The binder covered a surface of the target, an SH2 domain-containing protein from jawed vertebrates (Gnathostomata), where a partly hydrophobic helical face met loops rich in aromatic residues, with charged side chains around them. The binder was a nanobody (VHH) of 123 residues. All structures and effects on binding described here came from computational prediction, and none was measured in the laboratory.

Target sequence: SPIASALPLCGTKELVLTWFVETQASLILHDGRFPTWFHGFISRQEAEDQLRDKTLGNFLIRLSEKAFGYILSYK

Starting nanobody: QVQLVESGGGLAQAGGSLRLSCAASGRTLRYYTNAWFRQPPGKEREFVAAGDAFGDEIYYADSVKGRFTISRDNAKNTVYLQMNSLKPEDTAVYYCAASLSFRGLGESYFDYWGQGTQVTVSS

Here is the predicted structure of the unmutated complex.
């Protein structure tokens, strides 16, 4: 069996997912929901696409795939 | 790590109904966007339905709107697809998927996938 293809979500991203679900998700909830500005794991390009048609000052928060932390994206 | 297992597929007559289940293990689905995709015979896999963790944003492919309903039961860590008014065109292998990416519905946004369950609708 293919060794590399058997580990599609190994390494740092899986650690960040675990960290987020186990320690962060409950802290981000507001009234039992994630706020609309929180977009989870989206790429920089996806964030830029989401903000393309928004007015100045619009923003979102996304997760890093590389480290425990959050990335602010804004117009 | 999340493992997803679909069930509830099988044979149905046109006009009939089926309910698919997607049971998750390894981690709660409480915070995930969940989706159903399907692969008809000889065709590429296509989007069917998705719902965010909270039931606030629910999307359906045009071909299934009004006939299919996605839902979830967090206590059972399970996602469902209720399929009513089935048509032969609904024949496909149905896949459950999960993601913490909250704005995308393409296959590339989904990190975890089940192995699929066959649905066959006869005329």
């Amino acid at each position: 069996s293919p060794i590399a293809s058997a580990l599609p979500l190994c390494g740092t991203k899986e650690l960040v997912l675990t960290w987020f679900v186990e320690t962060q998700a409950s802290l981000i909830l507001h009234d039992g929901r994630f706020p609309t500005w929180f977009h989870g794991f989206i790429s920089r390009q996806e964030a830029e696409d989401q903000l393309r048609d928004k007015t100045l000052g619009n923003f979102l928060i996304r997760l890093s795939e590389k480290a425990f932390g959050y990335i602010l994206s804004y117009k | 790590q999340v493992q997803l297992v679909e069930s509830g597929g099988g044979l149905a007559q046109a006009g009939g109904s089926l309910r698919l289940s997607c049971a998750a293990s390894g981690r709660t689905l409480r915070y995930y966007t969940n989706a159903w995709f399907r692969q008809p015979p000889g065709k590429e896999r296509e989007f069917v339905a998705a719902g965010d963790a909270f039931g606030d944003e629910i999307y359906y492919a045009d071909s299934v709107k009004g006939r299919f309903t996605i839902s979830r039961d967090n206590a059972k860590n399970t996602v469902y697809l209720q399929m009513n008014s089935l048509k032969p065109e609904d024949t496909a292998v149905y896949y459950c998927a999960a993601s913490l990416s909250f704005r995308g519905l393409g296959e590339s946004y989904f990190d975890y996938w089940g192995q699929g369950t066959q649905v066959t609708v006869s005329s």

Residues were numbered sequentially along each chain, without an antibody numbering scheme. In the starting model, the nanobody's first binding loop, CDR1, lay along the target helix from E14 to A25, while CDR2 met target L29 and G32 to F34. CDR3 formed backbone hydrogen bonds with target H39 and F41. Each mutant was compared with its parent sequence, the best design up to that point.

## Mutant 1: position 31

Y31→S was predicted to impair binding severely. In CDR1, the tyrosine had rested against target V21, A25, L29 and F34, whereas the serine mutant could not be placed reliably. A small polar side chain probably could not cover this hydrophobic patch, and Y31 was kept.

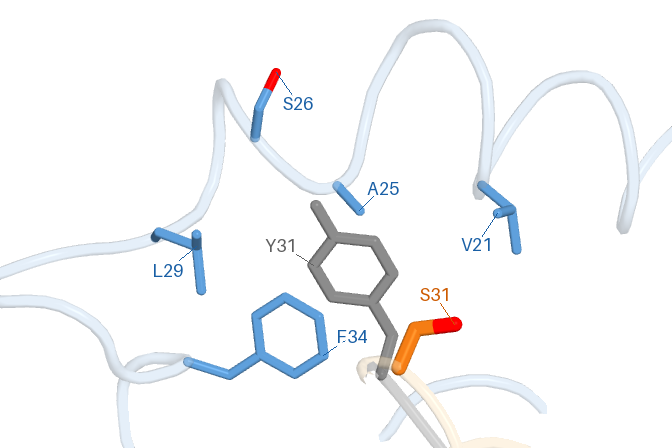
Y31→S laid onto the parent's pose, with the old side chain gray, the new one orange, and target V21, A25, S26, L29 and F34 blue. Throughout, dashed lines are the polar contacts of just the one model drawn; the text follows the consensus of the predictions, so the two can differ.

## Mutant 2: positions 53 and 102

With A53→P + F102→Y, computed binding went up. CDR2 position 53 made no steady target contact as either residue. In CDR3, tyrosine preserved the phenylalanine's packing against target F34, F38, H39 and G40 and its backbone hydrogen bond to H39. Target V21 exchanged binder Y31 for L100 as a partner, and binder F54 left target G32. These contacts did not clearly explain the gain. Both mutations entered the parent sequence.

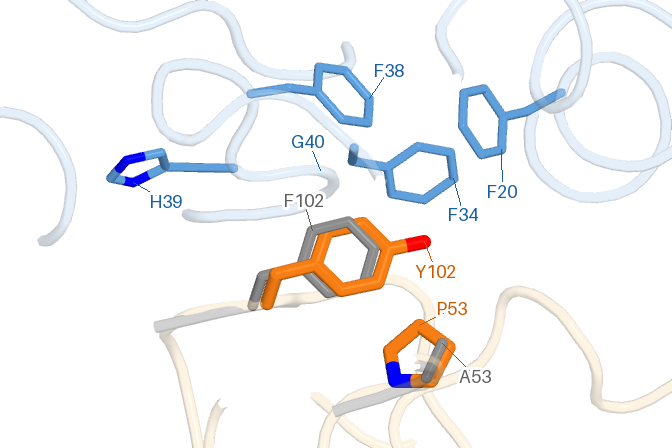
A53→P + F102→Y, with target F34, F38, H39 and G40.

## Mutant 3: positions 54 and 109

F54→E + Y109→S was expected to hurt binding greatly and was discarded. Binder F54 had lain against target L29, R33 and F34, while binder Y109 only grazed the region around target E46. No dependable pose emerged. A charge on a largely hydrophobic patch was a plausible cause, although this mutant could not separate the two mutations.

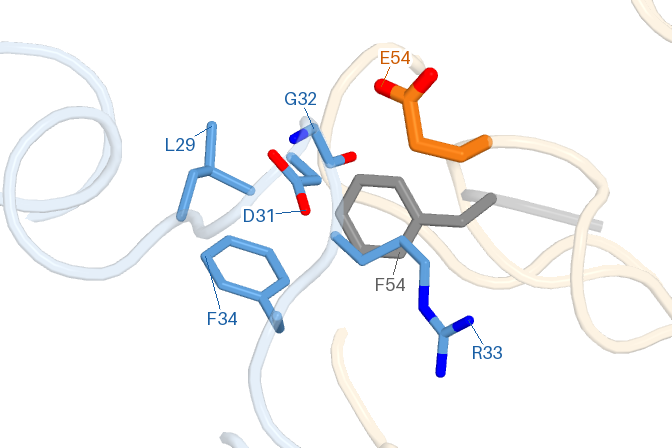
F54→E, with target L29, R33 and F34.

## Mutant 4: positions 56 and 102

Computed binding fell sharply with D56→G + Y102→F, and the parent sequence stood. The mutant's placement was uncertain. Glycine could not supply the salt bridge from binder D56 to target R33 and might have loosened CDR2, but losing the hydroxyl at binder position 102 could also have contributed.

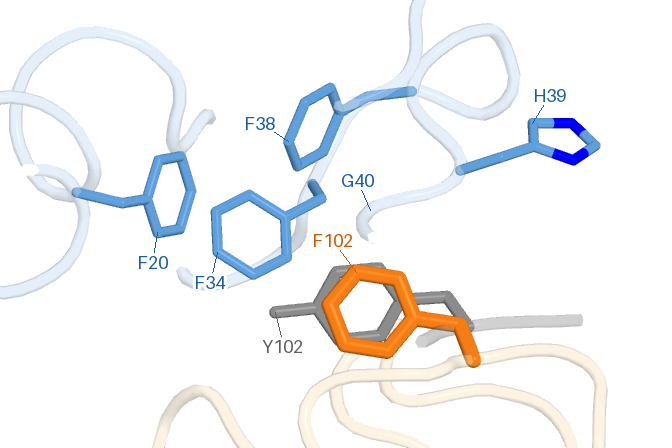
Y102→F, with target F34, F38, H39 and G40.

## Mutant 5: positions 56 and 102

D56→E + Y102→F was predicted to be strongly deleterious and was not kept. Glutamate preserved the salt bridge to target R33, and phenylalanine preserved the tyrosine's contacts. Binder L100 shifted from target V21 to F20, but so modest a rearrangement left the size of the loss unexplained.

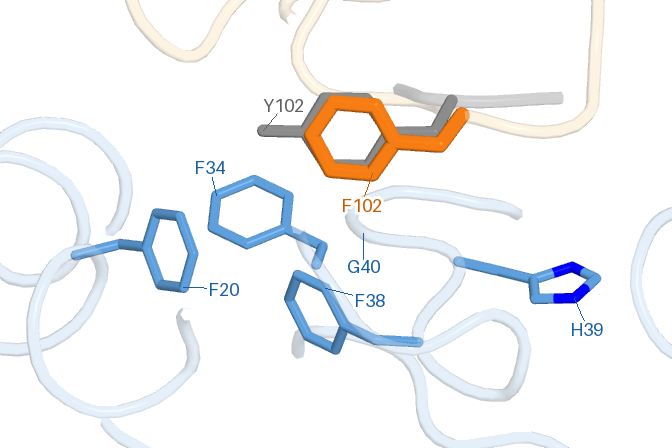
Y102→F, with target F20, F34, F38 and H39.

## Mutant 6: positions 31 and 103

The modelled interaction became far weaker with Y31→V + R103→Y, so neither was retained. Binder Y31 had covered target A25, L29 and F34, and binder R103 had lain against target H39 and Q50. Valine may have been too short to replace the ring, but without a credible pose neither mutation could be singled out.

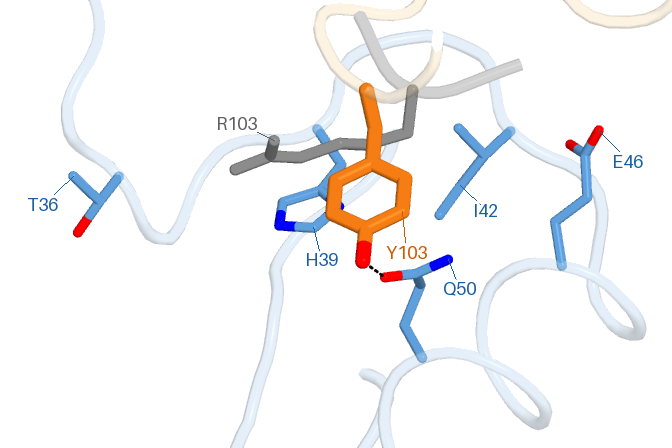
R103→Y, with target H39, E46 and Q50.

## Mutant 7: positions 102 and 107

Y102→F + E107→L was predicted to impair binding and was set aside. Binder position 102 kept its contacts, position 107 had no steady partner before or after, and L100 lost touch with target V21. Every mutant reverting Y102 had fared worse, suggesting a role for its hydroxyl, although each carried a second mutation.

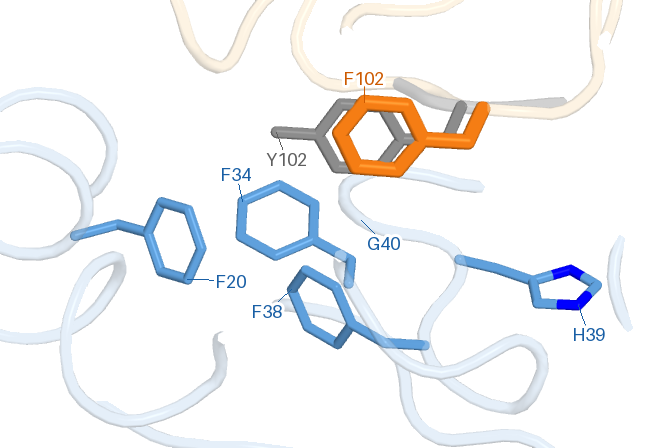
Y102→F, with target F34, F38, H39 and G40.

## Mutant 8: positions 32 and 101

Y32→F + S101→N was predicted to improve binding, and both were carried forward. The CDR1 ring at position 32 moved from target V21 to L17, and binder L100 from target V21 to F20. Asparagine kept the serine's hydrogen bond to the target F41 backbone, while also packing against F41 and hydrogen bonding to target E46. Its longer amide side chain appeared to bridge sites that serine could not span, though either mutation might have produced the gain.

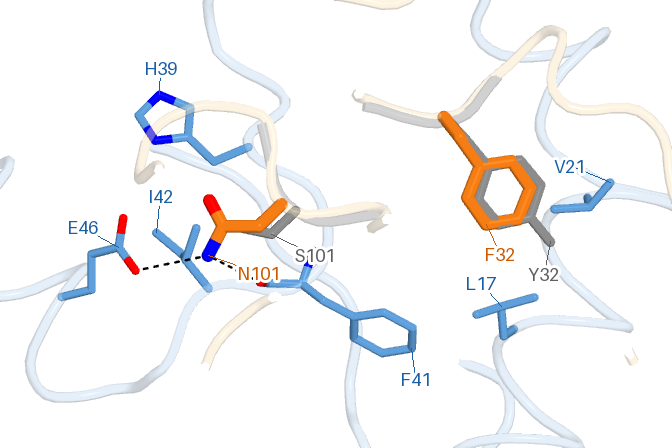
Y32→F + S101→N, with target L17, V21, F41 and E46.

## Mutant 9: positions 31 and 32

With Y31→D + F32→Y, computed binding went down steeply, and the parent sequence remained. Binder Y31 had contacted target A25, L29 and F34, and binder F32 had contacted target L17. The mutant gave no trustworthy complex. Because tyrosine at position 32 had been accommodated earlier, the likelier cause was a short, charged aspartate facing nonpolar residues.

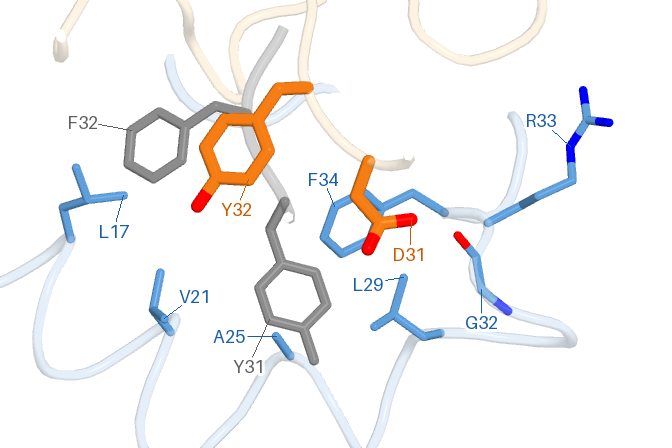
Y31→D + F32→Y, with target L17, A25, L29 and F34.

## Mutant 10: positions 31 and 109

Y31→G + Y109→R was expected to hurt binding severely and was dropped. The binder could not be positioned with confidence. Glycine removed the ring covering target A25, L29 and F34, while arginine replaced a tyrosine that merely brushed target E46. The result fitted a need for a large ring at binder position 31, without excluding an effect of the arginine.

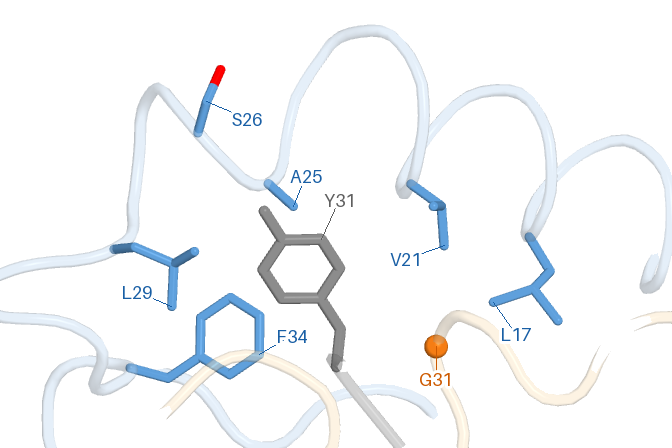
Y31→G, with target A25, L29 and F34.

## Mutant 11: position 109

Y109→S strengthened the modelled interaction and joined the parent sequence. Where tyrosine had made only glancing contact with target E46, serine formed a hydrogen bond, probably because its shorter side chain placed a hydroxyl more suitably for the carboxylate. This pointed to F54→E as the main liability in mutant 3, although the parent sequences differed.

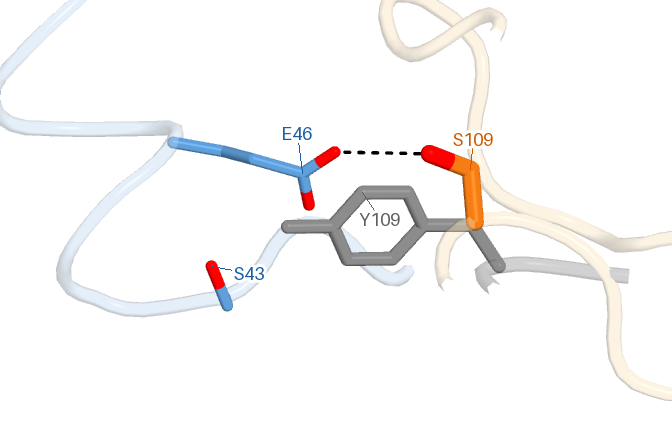
Y109→S, with target S43 and E46.

## Mutant 12: positions 103 and 104

R103→Y + G104→S greatly weakened the modelled interaction and was rejected. In this parent, arginine hydrogen bonded to target H39 and the T36 backbone, besides lying against H39 and Q50. Tyrosine rested on target E46 and Q50 without those bonds, and binder S109 lost its bond to E46. Binder position 104 stayed marginal, so the lost polar contacts seemed the likelier explanation.

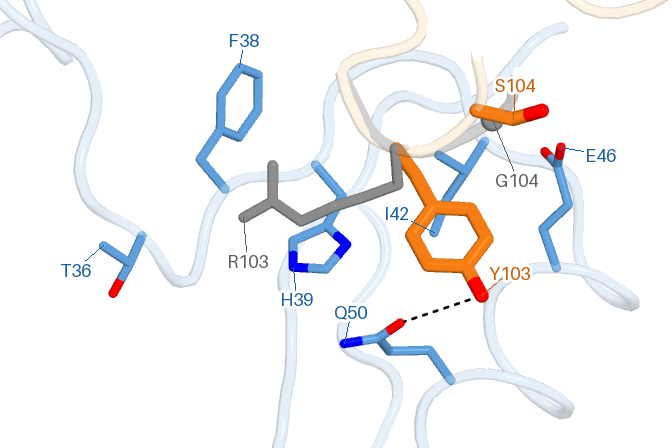
R103→Y + G104→S, with target T36, H39, E46 and Q50.

## Mutant 13: positions 100 and 104

L100→Y + G104→S was predicted to be deleterious and was not adopted. Tyrosine kept the leucine's contacts with target L17 and F20 and its backbone bond to F41, but packed against V21 instead of F41. Binder F32 lost target L17, and hydrogen bonds from binder Q1 to target E14 and binder N101 to target F41 disappeared. The larger ring may have displaced its neighbours, while binder S104 still scarcely reached the target.

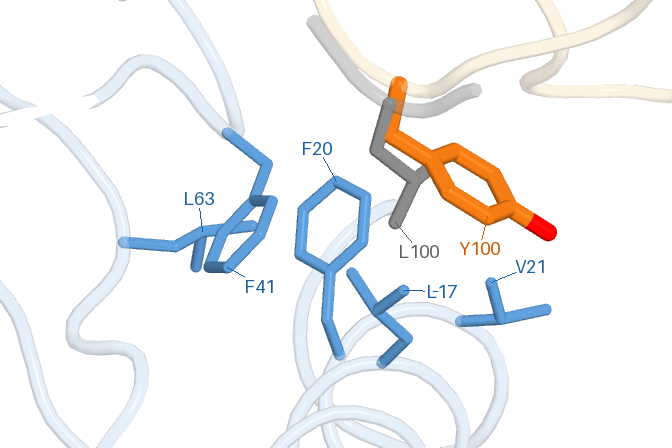
L100→Y, with target L17, F20, V21 and F41.

## Mutant 14: position 54

Computed binding went down with F54→I, so phenylalanine stayed. Its contacts with target L29, R33 and F34 gave way to contact with G32 alone, although binder Y31 regained target V21. Hydrophobicity was apparently insufficient without the reach and flat face of the ring.

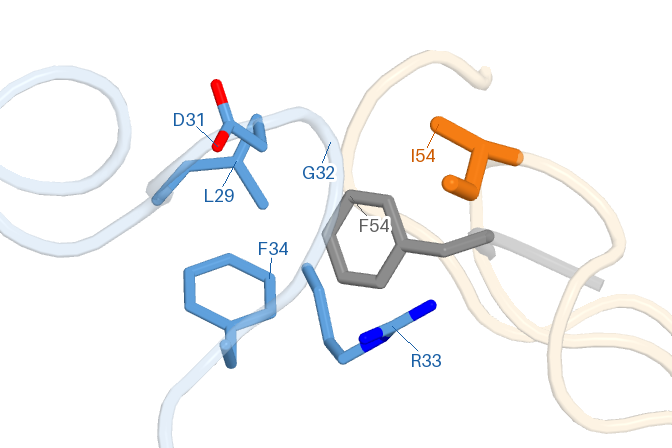
F54→I, with target L29, G32, R33 and F34.

## Mutant 15: positions 103 and 109

R103→I + S109→F was predicted to impair binding substantially and was discarded. Isoleucine touched target H39, I42 and Q50, and phenylalanine touched E46, but the parent's hydrogen bonds from these positions to target T36, H39 and E46 were gone. Binder N101 also lost contact with target I42. Nonpolar packing seemed a poor substitute on this polar part of the surface.

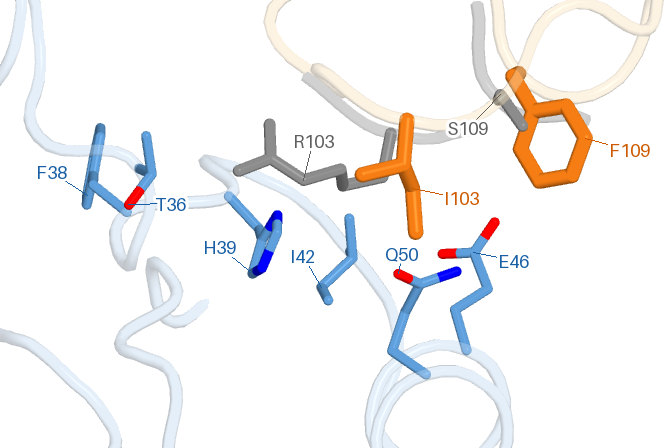
R103→I + S109→F, with target T36, H39, I42, E46 and Q50.

## Mutant 16: position 101

The reversion N101→S was expected to hurt binding, and asparagine was retained. Serine still bonded to the target F41 backbone but gave up the packing against F41 and I42 and the hydrogen bond to E46. This single mutation supported a contribution from asparagine in mutant 8, leaving that of binder F32 unresolved.

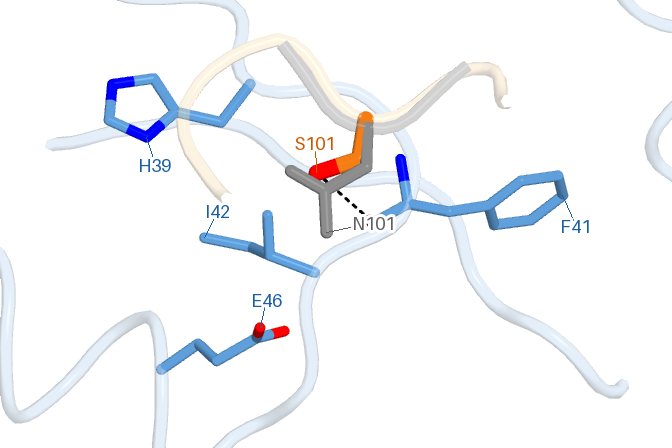
N101→S, with target F41, I42 and E46.

## Mutant 17: positions 27 and 103

With R27→K + R103→Y, the modelled interaction became much weaker, and neither was kept. Lysine maintained the salt bridge to target E14 and the hydrogen bond to T18, but lost V21, which binder F32 picked up. Tyrosine bonded to target Q50 in place of T36 and H39. As the lysine preserved most contacts, position 103 was the more probable source of the loss.

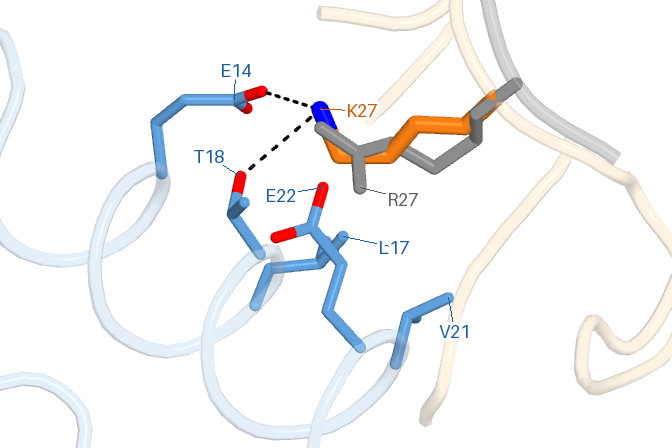
R27→K, with target E14, L17, T18 and V21.

## Mutant 18: position 54

F54→L was predicted to be deleterious, leaving the parent sequence unchanged. Leucine touched target G32 and R33 but no longer L29 or F34, and binder S109 lost its bond to target E46. Like isoleucine, it seemed unable to span the patch covered by the aromatic ring.

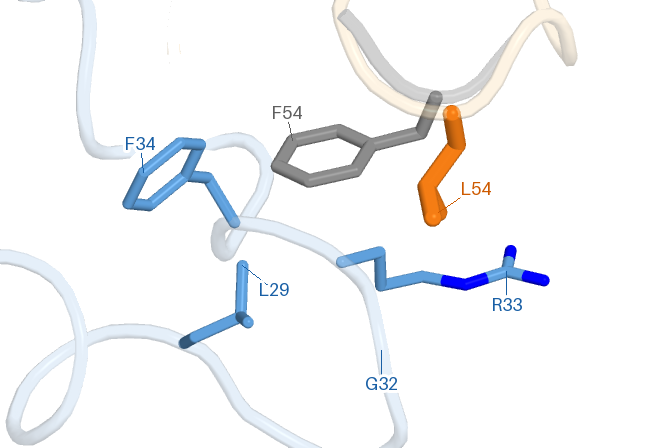
F54→L, with target L29, G32, R33 and F34.

## The resulting design and the target's preferences

The best design was mutant 11, which carried Y32→F + A53→P + S101→N + F102→Y + Y109→S. Its complex was modelled with confidence, and its predicted binding was far better than that of the starting nanobody.

Final nanobody: QVQLVESGGGLAQAGGSLRLSCAASGRTLRYFTNAWFRQPPGKEREFVAAGDPFGDEIYYADSVKGRFTISRDNAKNTVYLQMNSLKPEDTAVYYCAASLNYRGLGESSFDYWGQGTQVTVSS

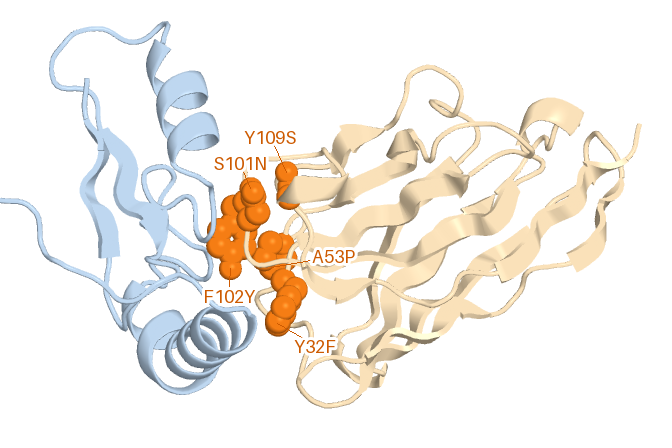
The final complex, with the target pale blue, the binder pale orange and the side chains that differed from the start as orange spheres.

The predictions favored a hydrophobic centre built from binder Y31 and F54, whose rings shared target L29 and F34, and L100, which fitted against target L17, F20 and F41. Binder L100 and Y102 also paired with the target backbone at F41 and H39. The preference for tyrosine at position 102, like the contributions of binder F32 and P53, was never isolated.

Around this centre, the favored designs matched polar groups. Binder R27, D56 and D111 formed salt bridges with target E14, R33 and K13, respectively. Binder R103 hydrogen bonded to target T36 and H39, while an amide at binder position 101 and a small hydroxyl side chain at 109 engaged target E46.

The predictions argued against small or acidic residues at binder position 31, aliphatic or acidic ones at 54, extra bulk at 100, and replacement of D56 or R103, although much of this evidence came from paired mutations. Overall, they favored aromatic cover for the target's hydrophobic patch and side chains of suitable length to hydrogen bond with its polar rim.